Mutating a minibinder against a Deinococcus chalcone isomerase domain-containing protein

The target was a chalcone isomerase domain-containing protein from Deinococcus.

Target sequence: MRNLLFTAALLLATSASAGSTPIRELMQGSGGQVRLDNNMLMVGKRTSAGKDMTMGVAYYSNVKAGRLDEIYLLTFRSSLSAAELDLLGDNVARIAKTCFNLSADRKSDIKSFLRVYNDLGPTVKATSFGPMKLVFDRGYTESGPYTAVRMSRYGTPGVAPWVNYCVK

Starting minibinder sequence: MKSYTLTVRFKKKDDDGDDEDNEIVFLFDGDDDDLPDLVSKLFFFLILILRKILVGPFPIKISFSS

The two are predicted to dock like this:
Amino acid sequence: MRNLLFTAALLLATSASAGSTPIRELMQGSGGQVRLDNNMLMVGKRTSAGKDMTMGVAYYSNVKAGRLDEIYLLTFRSSLSAAELDLLGDNVARIAKTCFNLSADRKSDIKSFLRVYNDLGPTVKATSFGPMKLVFDRGYTESGPYTAVRMSRYGTPGVAPWVNYCVK
Amino acid sequence: MKSYTLTVRFKKKDDDGDDEDNEIVFLFDGDDDDLPDLVSKLFFFLILILRKILVGPFPIKISFSS
């Protein structure tokens, strides 16, 4: 009881202080071939036309709380290459772990889901990975094609069992 | 390449029936030359998101910053 209580109290204190992650800081560590310029994940290579692929981040939050309820990754593409899809899946897995408390072990399952629906035309498909809902959303607007994913979960960010969450 | 934020704020009822401010925020990078096209694409995607979240008329405030 003596030593175990001391160790348990210390572990609980460190866990409570590590609950929040700013979304901008999380996205800066996206890895791969991307260039981060402070705020956004950029994917792709410069062509002779001079353009990189851009992946945008959006979130939904209660303004007062400033804690992210939902996170979106958005591209203006009707289809992704295998490399682009892999990078998308890496970022979904990173967001899922950090913002939604999903085990890192689910990355391959997430990538398999994305691969299936990236091979299809316009579609909206939802699935669950533990407490997290992932929606693949591909379609068109008046401005052209898009491919997006939306991440959400049940509960309230920062309220157990949703103890690790992201902020604006 | 510059960083931009597009913010949409709206009211939503909490569990007690009180209005709470909620927001959808887009974080993106872009060149100045691409900005009008990018903003247009985000606006229409925002309309799609709002249709999925909101039911009925809501007061909405839209702002743009860099």

All structures and effects on binding described here were computed, and none has been tested by experiment.

The first mutant changed binder Phe10 to Met and Glu23 to Tyr, and its predicted affinity was far lower than that of the starting design. Phe10 had packed against target Tyr60. Glu23 had made a backbone hydrogen bond with target Ser61, touched Val63 and formed a salt bridge with Lys168, which an uncharged tyrosine cannot do. The mutant could not be placed reliably on the target, and neither mutation could be blamed individually.

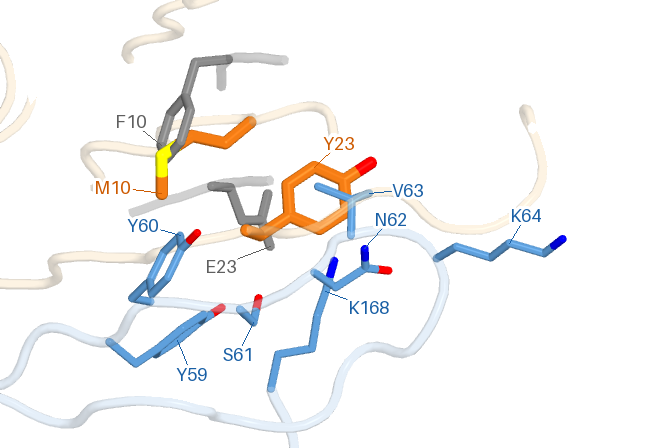
Phe10 to Met and Glu23 to Tyr, overlaid on the earlier pose near target Tyr60, Ser61, Val63 and Lys168, with old side chains gray, new ones orange and target residues blue. Each close-up shows one of several predicted models, with close polar atoms joined by dashes; the discussion ignores those that don't recur across predictions.

Changing Ile47 to Arg in the binder's helix left predicted affinity about the same. The isoleucine had no lasting contact, whereas the arginine formed a salt bridge with target Glu142. Nearby, binder Phe45 traded target Ala148 for Phe76, and binder Leu42 lost Phe76. An exposed salt bridge often adds little, because water already stabilizes both charges. The starting design was retained.

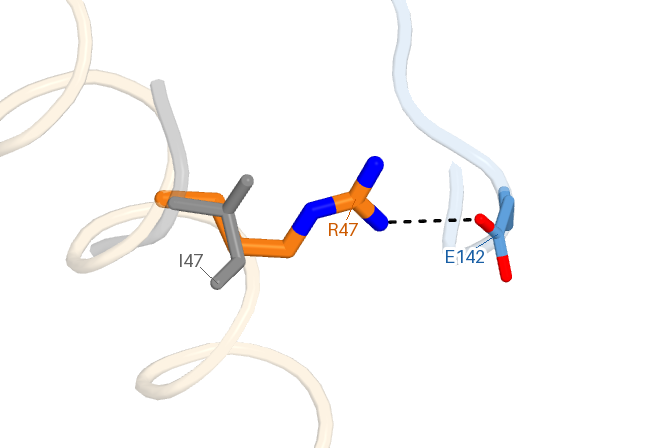
Ile47 to Arg, with target Glu142.

With binder Phe10 changed to Tyr and Glu20 to Arg, predicted affinity decreased sharply. The original residues had packed on target Tyr60 and hydrogen bonded to target Asn62, respectively, but the mutant had no dependable pose. Either the added hydroxyl or the reversed charge could have disturbed this region, and the pair was discarded.

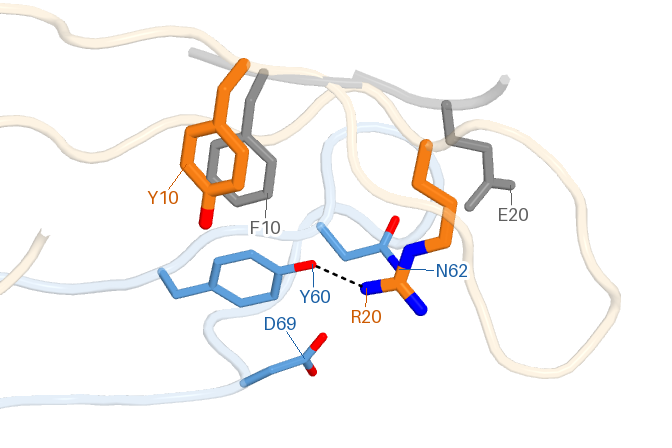
Phe10 to Tyr and Glu20 to Arg, near target Tyr60, Asn62 and Asp69.

Ile47 to Arg was then combined with Phe58 to Val, in a binder loop, and predicted affinity increased. Neither position touched the target consistently, before or after. Instead the pose shifted: binder Ile53 reached target Tyr60 and binder Phe45 reached Phe76, while contacts with target Arg24 and Glu142 were lost. Since Arg47 alone had been neutral, Val58 or the combination probably acted indirectly. This became the best design so far, and both mutations were carried forward.

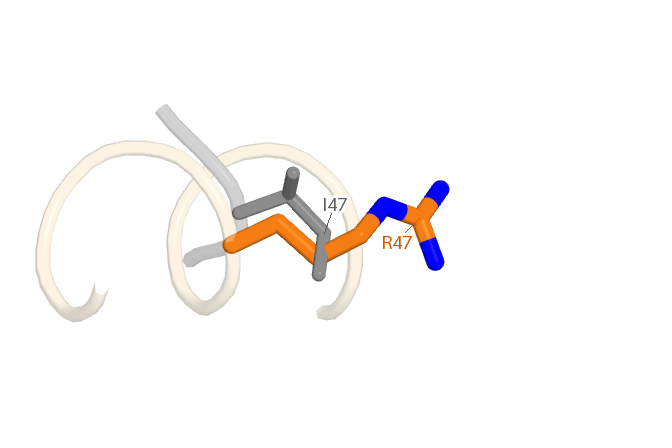
Ile47 to Arg, with no target residue close enough to draw.

Mutating Thr5 to Val in the binder's first strand gave a lower predicted affinity. The two side chains have similar shapes, but valine lacks the hydroxyl, and neither held a steady target contact in this pose. Binder Leu27 gained target Leu41 while binder Asn22 lost its packing on Asn62. These small changes did not clearly explain the decrease, and Thr5 stayed.

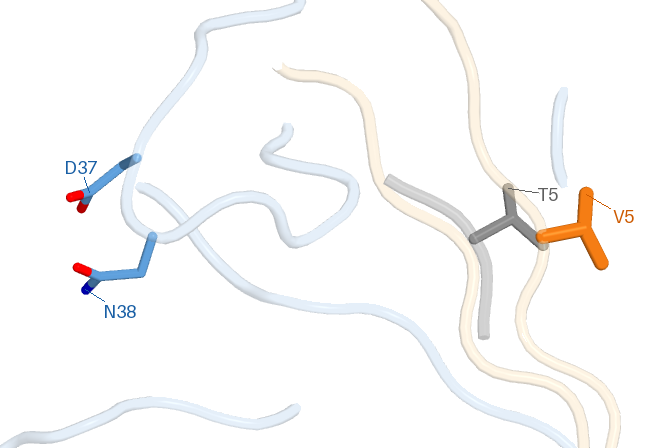
Thr5 to Val, near target Asp37 and Asn38.

Predicted affinity decreased when Leu27, in the binder's second strand, was changed to Asp. Leucine had packed on target Asn39 and Val57 and made a backbone hydrogen bond with Val57. Aspartate only grazed target Leu41, Val57 and Tyr59, and the hydrogen bond was gone. A charged residue that forms strands poorly probably did not suit this largely nonpolar spot, so leucine was kept.

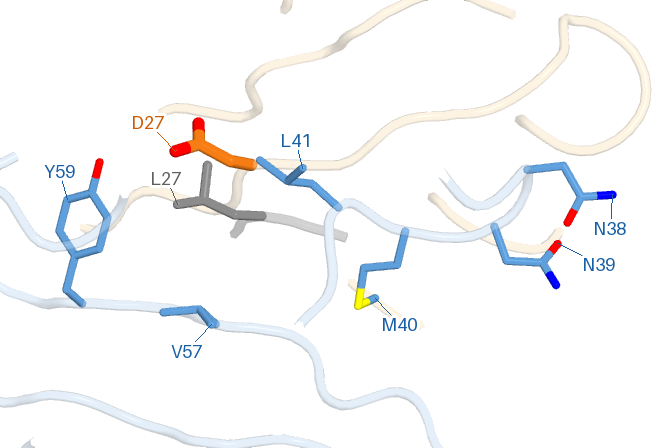
Leu27 to Asp, among target Asn39, Leu41, Val57 and Tyr59.

Lys41 to Asn, in the binder's helix, made no appreciable difference to predicted affinity. Lysine had packed on target Phe76 and Ser143. The shorter asparagine kept Phe76, and binder Phe44 picked up Ser143. The positive charge therefore seemed dispensable, but the best design so far remained unchanged.

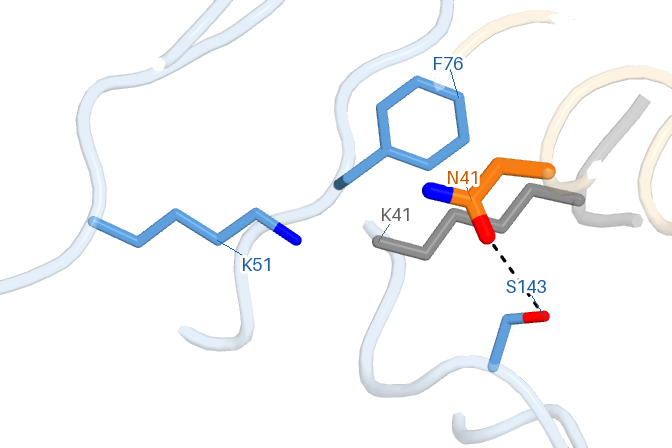
Lys41 to Asn, beside target Phe76 and Ser143.

When the same binder residue, Lys41, was changed to Gly, predicted affinity was much lower. No reliable pose emerged. Glycine has no side chain to lay against target Phe76 or Ser143, and its flexibility tends to destabilize helices. Together with the asparagine result, this suggested that the position needed some side chain, though not necessarily a long or charged one. Lys41 stayed.

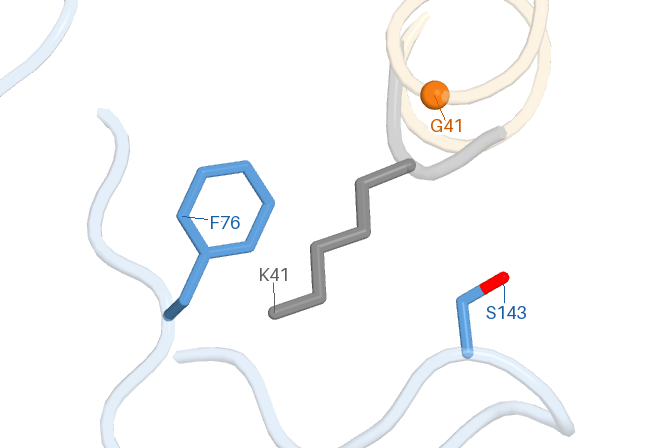
Lys41 to Gly, with target Phe76 and Ser143.

Farther along the binder's helix, Lys52 to Arg increased predicted affinity. Lysine had formed a salt bridge with target Asp137 while lying near the like charge of target Arg150. Arginine instead formed a salt bridge with target Glu70, hydrogen bonded to Tyr72 and packed on Arg150. Its flat guanidinium group can donate hydrogen bonds in several directions and stack on another arginine, which may have offset the repulsion. Arg52 joined the best design so far.

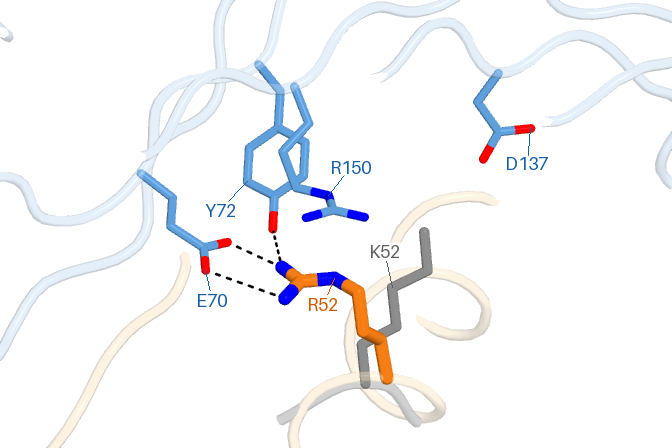
Lys52 to Arg, among target Glu70, Tyr72, Asp137 and Arg150.

The mutant with Ile60 to Leu, in a binder loop, had a higher predicted affinity. Neither residue made steady contact with the target. Elsewhere, binder Phe44 moved from target Glu142 and Ser143 to Tyr146, and binder Met1 lost Asp37. The contacts offered no clear cause, although a change in the binder's own packing was possible. Leu60 was carried forward.

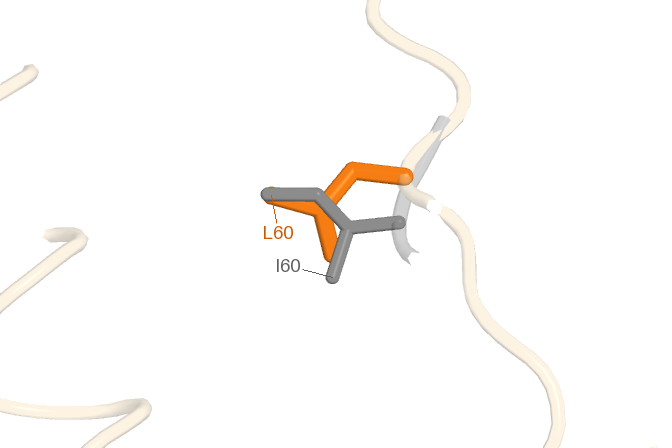
Ile60 to Leu, with no target residue within drawing range.

Changing binder Arg52 to Val produced a large decrease in predicted affinity. Valine still packed on target Arg150, but the salt bridge with Glu70 and the hydrogen bond to Tyr72 disappeared. Removing the like charge beside Arg150 evidently did not compensate, suggesting that arginine's polar interactions were worth more than the repulsion cost. Arg52 was retained.

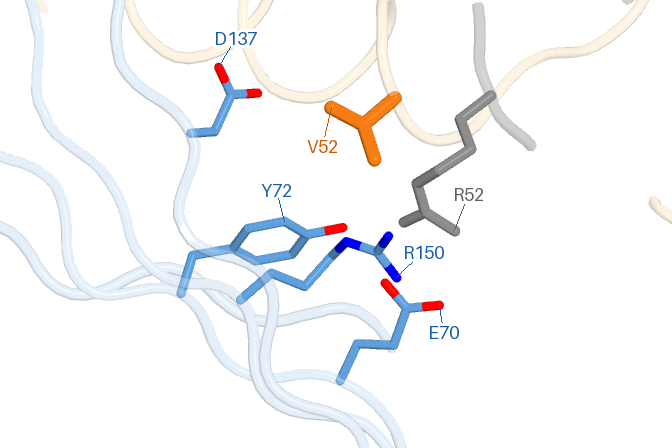
Arg52 to Val, with target Glu70, Tyr72, Asp137 and Arg150.

For Tyr4 to Lys together with Asp29 to Glu, both in binder strands, predicted affinity was lower. Glu29 hydrogen bonded to target Gln28 and packed on Leu41, where aspartate had only brushed the stretch from Asn39 to Val43. Lys4 came lightly against target Arg24, which tyrosine had not steadily touched. That meeting of like charges, or the loss of tyrosine from the binder's sheet, may have outweighed the new contacts, but the mutations were not separated. Neither was kept.

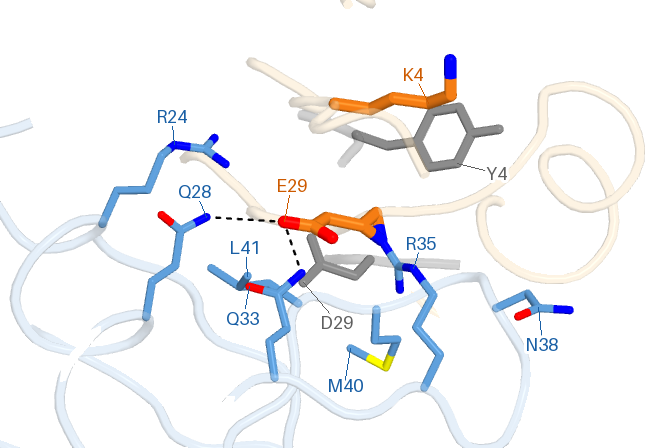
Tyr4 to Lys and Asp29 to Glu, near target Arg24, Gln28 and Leu41.

Enlarging Leu48 to Phe in the binder's helix lowered predicted affinity. Leucine had only skimmed target Tyr146, while phenylalanine packed on both Thr141 and Tyr146. Its neighbors rearranged, however: binder Phe44 left Tyr146 for Glu142 and Ser143, and binder Leu42 replaced Phe45 against Phe76. The larger ring may have crowded the helix face, so more contact at one position was no guarantee of improvement. Leu48 stayed.

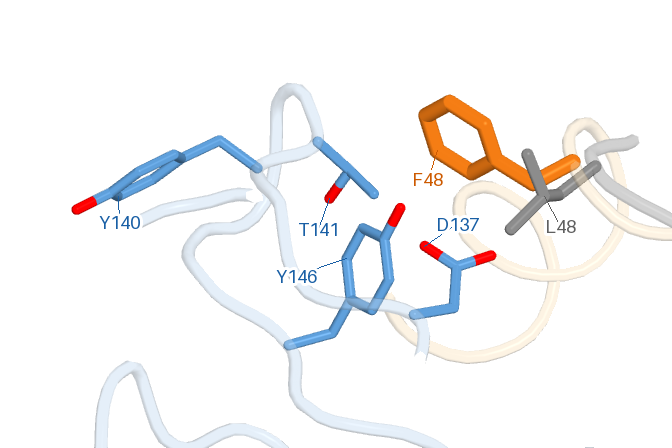
Leu48 to Phe, beside target Thr141 and Tyr146.

The next mutant paired Asp34 to Leu with Arg52 to Tyr, both in the binder's helix, and predicted affinity decreased. Position 34 gained a hydrogen bond to target Asn39 through its backbone. Tyr52 packed on target Arg150 but lost arginine's links to Glu70 and Tyr72. That loss resembled the valine case, although a cost from Leu34 could not be excluded. Both mutations were dropped.

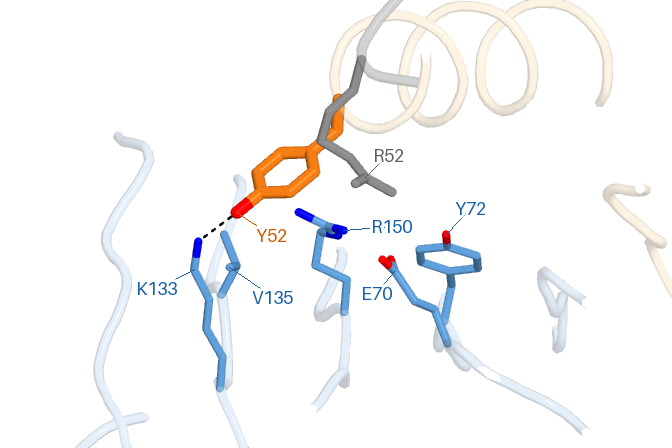
Arg52 to Tyr, near target Glu70, Tyr72 and Arg150.

Predicted affinity was higher for a mutant combining Gly30 to Thr in the binder's second strand, Phe43 to Leu in its helix and Leu54 to Val in a loop. None of these positions had steady target contacts before or after. Binder Leu42 and Phe44 rearranged much as they had with Leu48 to Phe, which had the opposite outcome, so those contacts did not explain the gain. Threonine favors strands more than glycine does, but no single mutation could be credited. All three entered the best design so far.

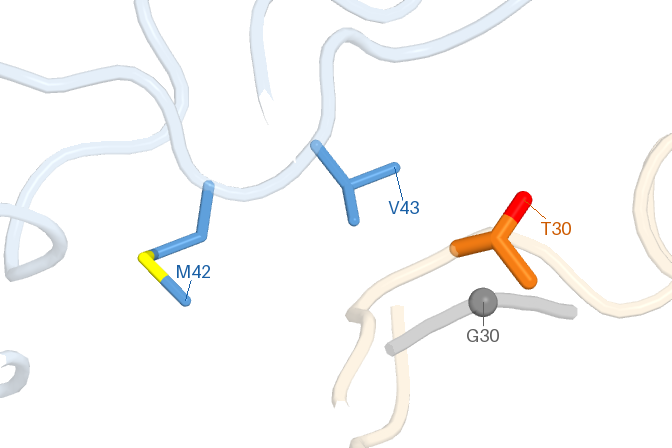
Gly30 to Thr, near target Met42 and Val43.

Binder Thr30 to Val, Arg52 to Lys and Val55 to Pro together gave a lower predicted affinity. Val30 gained packing on target Leu36, and loop position 55 remained out of steady contact. Lys52 stayed near the positive charge of target Arg150 without the bonds to Glu70 and Tyr72. This agreed with the earlier advantage of arginine over lysine, though the other mutations may have contributed. The set was not adopted.

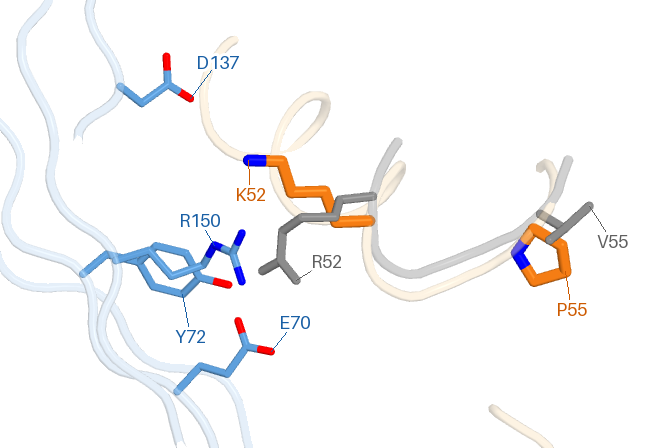
Arg52 to Lys and Val55 to Pro, with target Glu70, Tyr72, Asp137 and Arg150.

Combining binder Met1 to Arg with Arg52 to Tyr decreased predicted affinity greatly. At the chain's start, Arg1 merely brushed target Asp37 and Asn38, where methionine had held no steady contact. Tyr52 packed on target Tyr72 and Arg150 and hydrogen bonded to Asp137, yet lacked the salt bridge with Glu70. The drop exceeded that of the earlier tyrosine mutant, but both the accompanying mutation and the parent design differed. Neither mutation was retained.

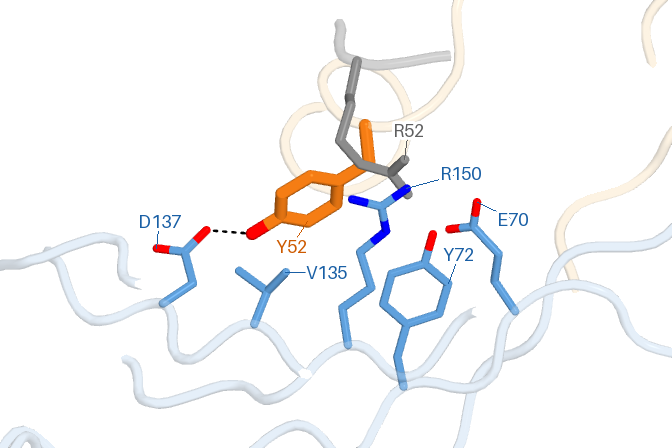
Arg52 to Tyr, among target Glu70, Tyr72, Asp137 and Arg150.

With Phe10 to Trp and Phe26 to Met in the binder's strands, predicted affinity was far lower. Phe10 had rested on target Tyr60 and Phe26 on target Ala58 and Leu74, and the mutant had no trustworthy pose. A bulkier ring at one site or a flexible chain at the other may have spoiled the hydrophobic fit. Both phenylalanines stayed.

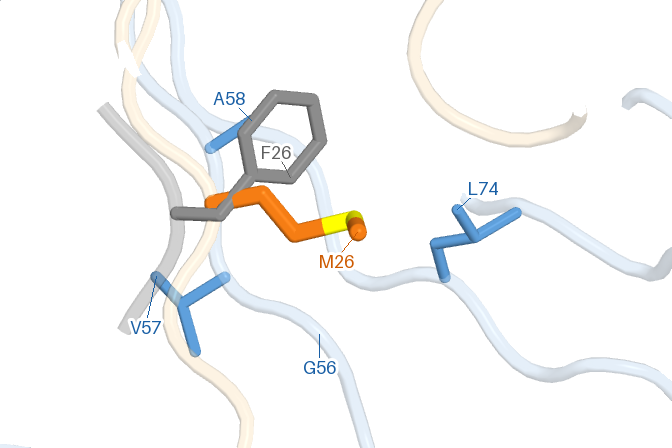
Phe26 to Met, near target Gly56, Val57, Ala58 and Leu74.

A mutant carrying binder Met1 to Arg, Thr30 to Gly and Arg52 to Phe showed a steep decrease in predicted affinity. Arg1 only grazed target Met42, and position 30 still had no steady contact. Phe52 packed on target Arg150 but could not replace the bonds to Glu70 and Tyr72. Their loss was a plausible cause, though not an isolated one, and the mutant was set aside.

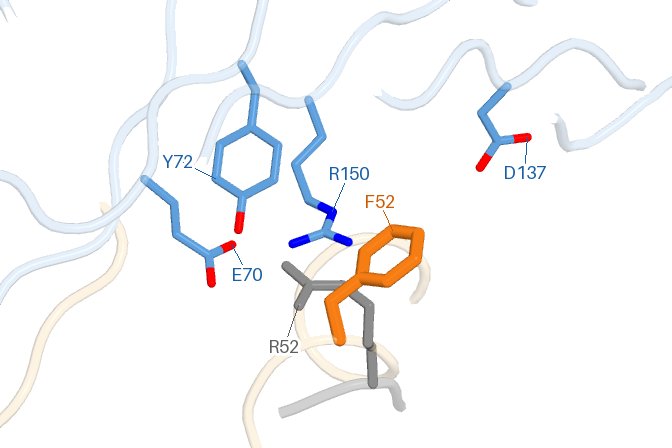
Arg52 to Phe, with target Glu70, Tyr72, Asp137 and Arg150.

The best design overall carried Gly30 to Thr, Phe43 to Leu, Ile47 to Arg, Lys52 to Arg, Leu54 to Val, Phe58 to Val and Ile60 to Leu. Its predicted affinity was far higher than that of the starting design, and its interface was modeled with confidence.

Final sequence: MKSYTLTVRFKKKDDDGDDEDNEIVFLFDTDDDDLPDLVSKLLFFLRLILRRIVVGPVPLKISFSS

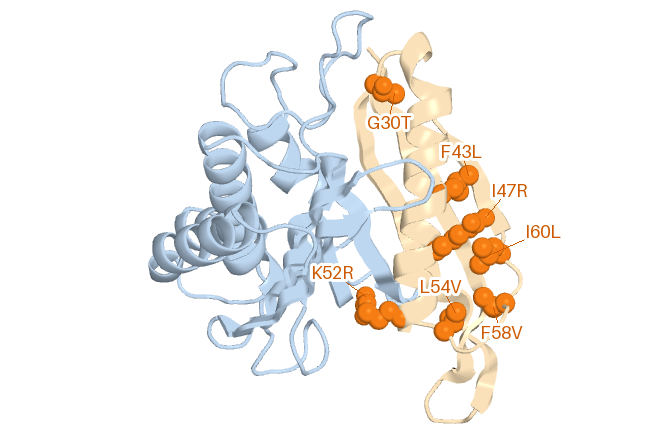
The final complex, with the target pale blue, the binder pale orange and side chains that differ from the start as orange spheres.

The predictions favored a binder that paired a strand with the target's sheet, with binder Asp21, Glu23, Val25 and Leu27 making backbone hydrogen bonds to target Val63, Ser61, Tyr59 and Val57. Along this edge they favored nonpolar leucine over aspartate at binder position 27. They also supported keeping binder Phe10 on target Tyr60, Phe26 on Ala58 and Leu74, Glu20 by Asn62 and Glu23 by Lys168, although these four were only ever mutated in pairs.

On the binder's helix, the favored design presented hydrophobic Leu38, Leu42, Phe44, Phe45, Leu48 and Ile49 to the target surface around Tyr72, Leu74, Phe76, Thr141 and Tyr146. Binder position 41 accepted lysine or asparagine but not glycine, and position 48 did better with leucine than phenylalanine. The clearest preference was for arginine at binder position 52, engaging target Glu70, Tyr72 and Arg150; every mutant that replaced it with lysine, valine or an aromatic residue had lower predicted affinity. Binder Arg47 reached target Glu142 in the final model but had been neutral alone. The remaining predicted gains came from mutations without steady target contacts, which suggested that the binder's own structure mattered alongside the residues at the interface.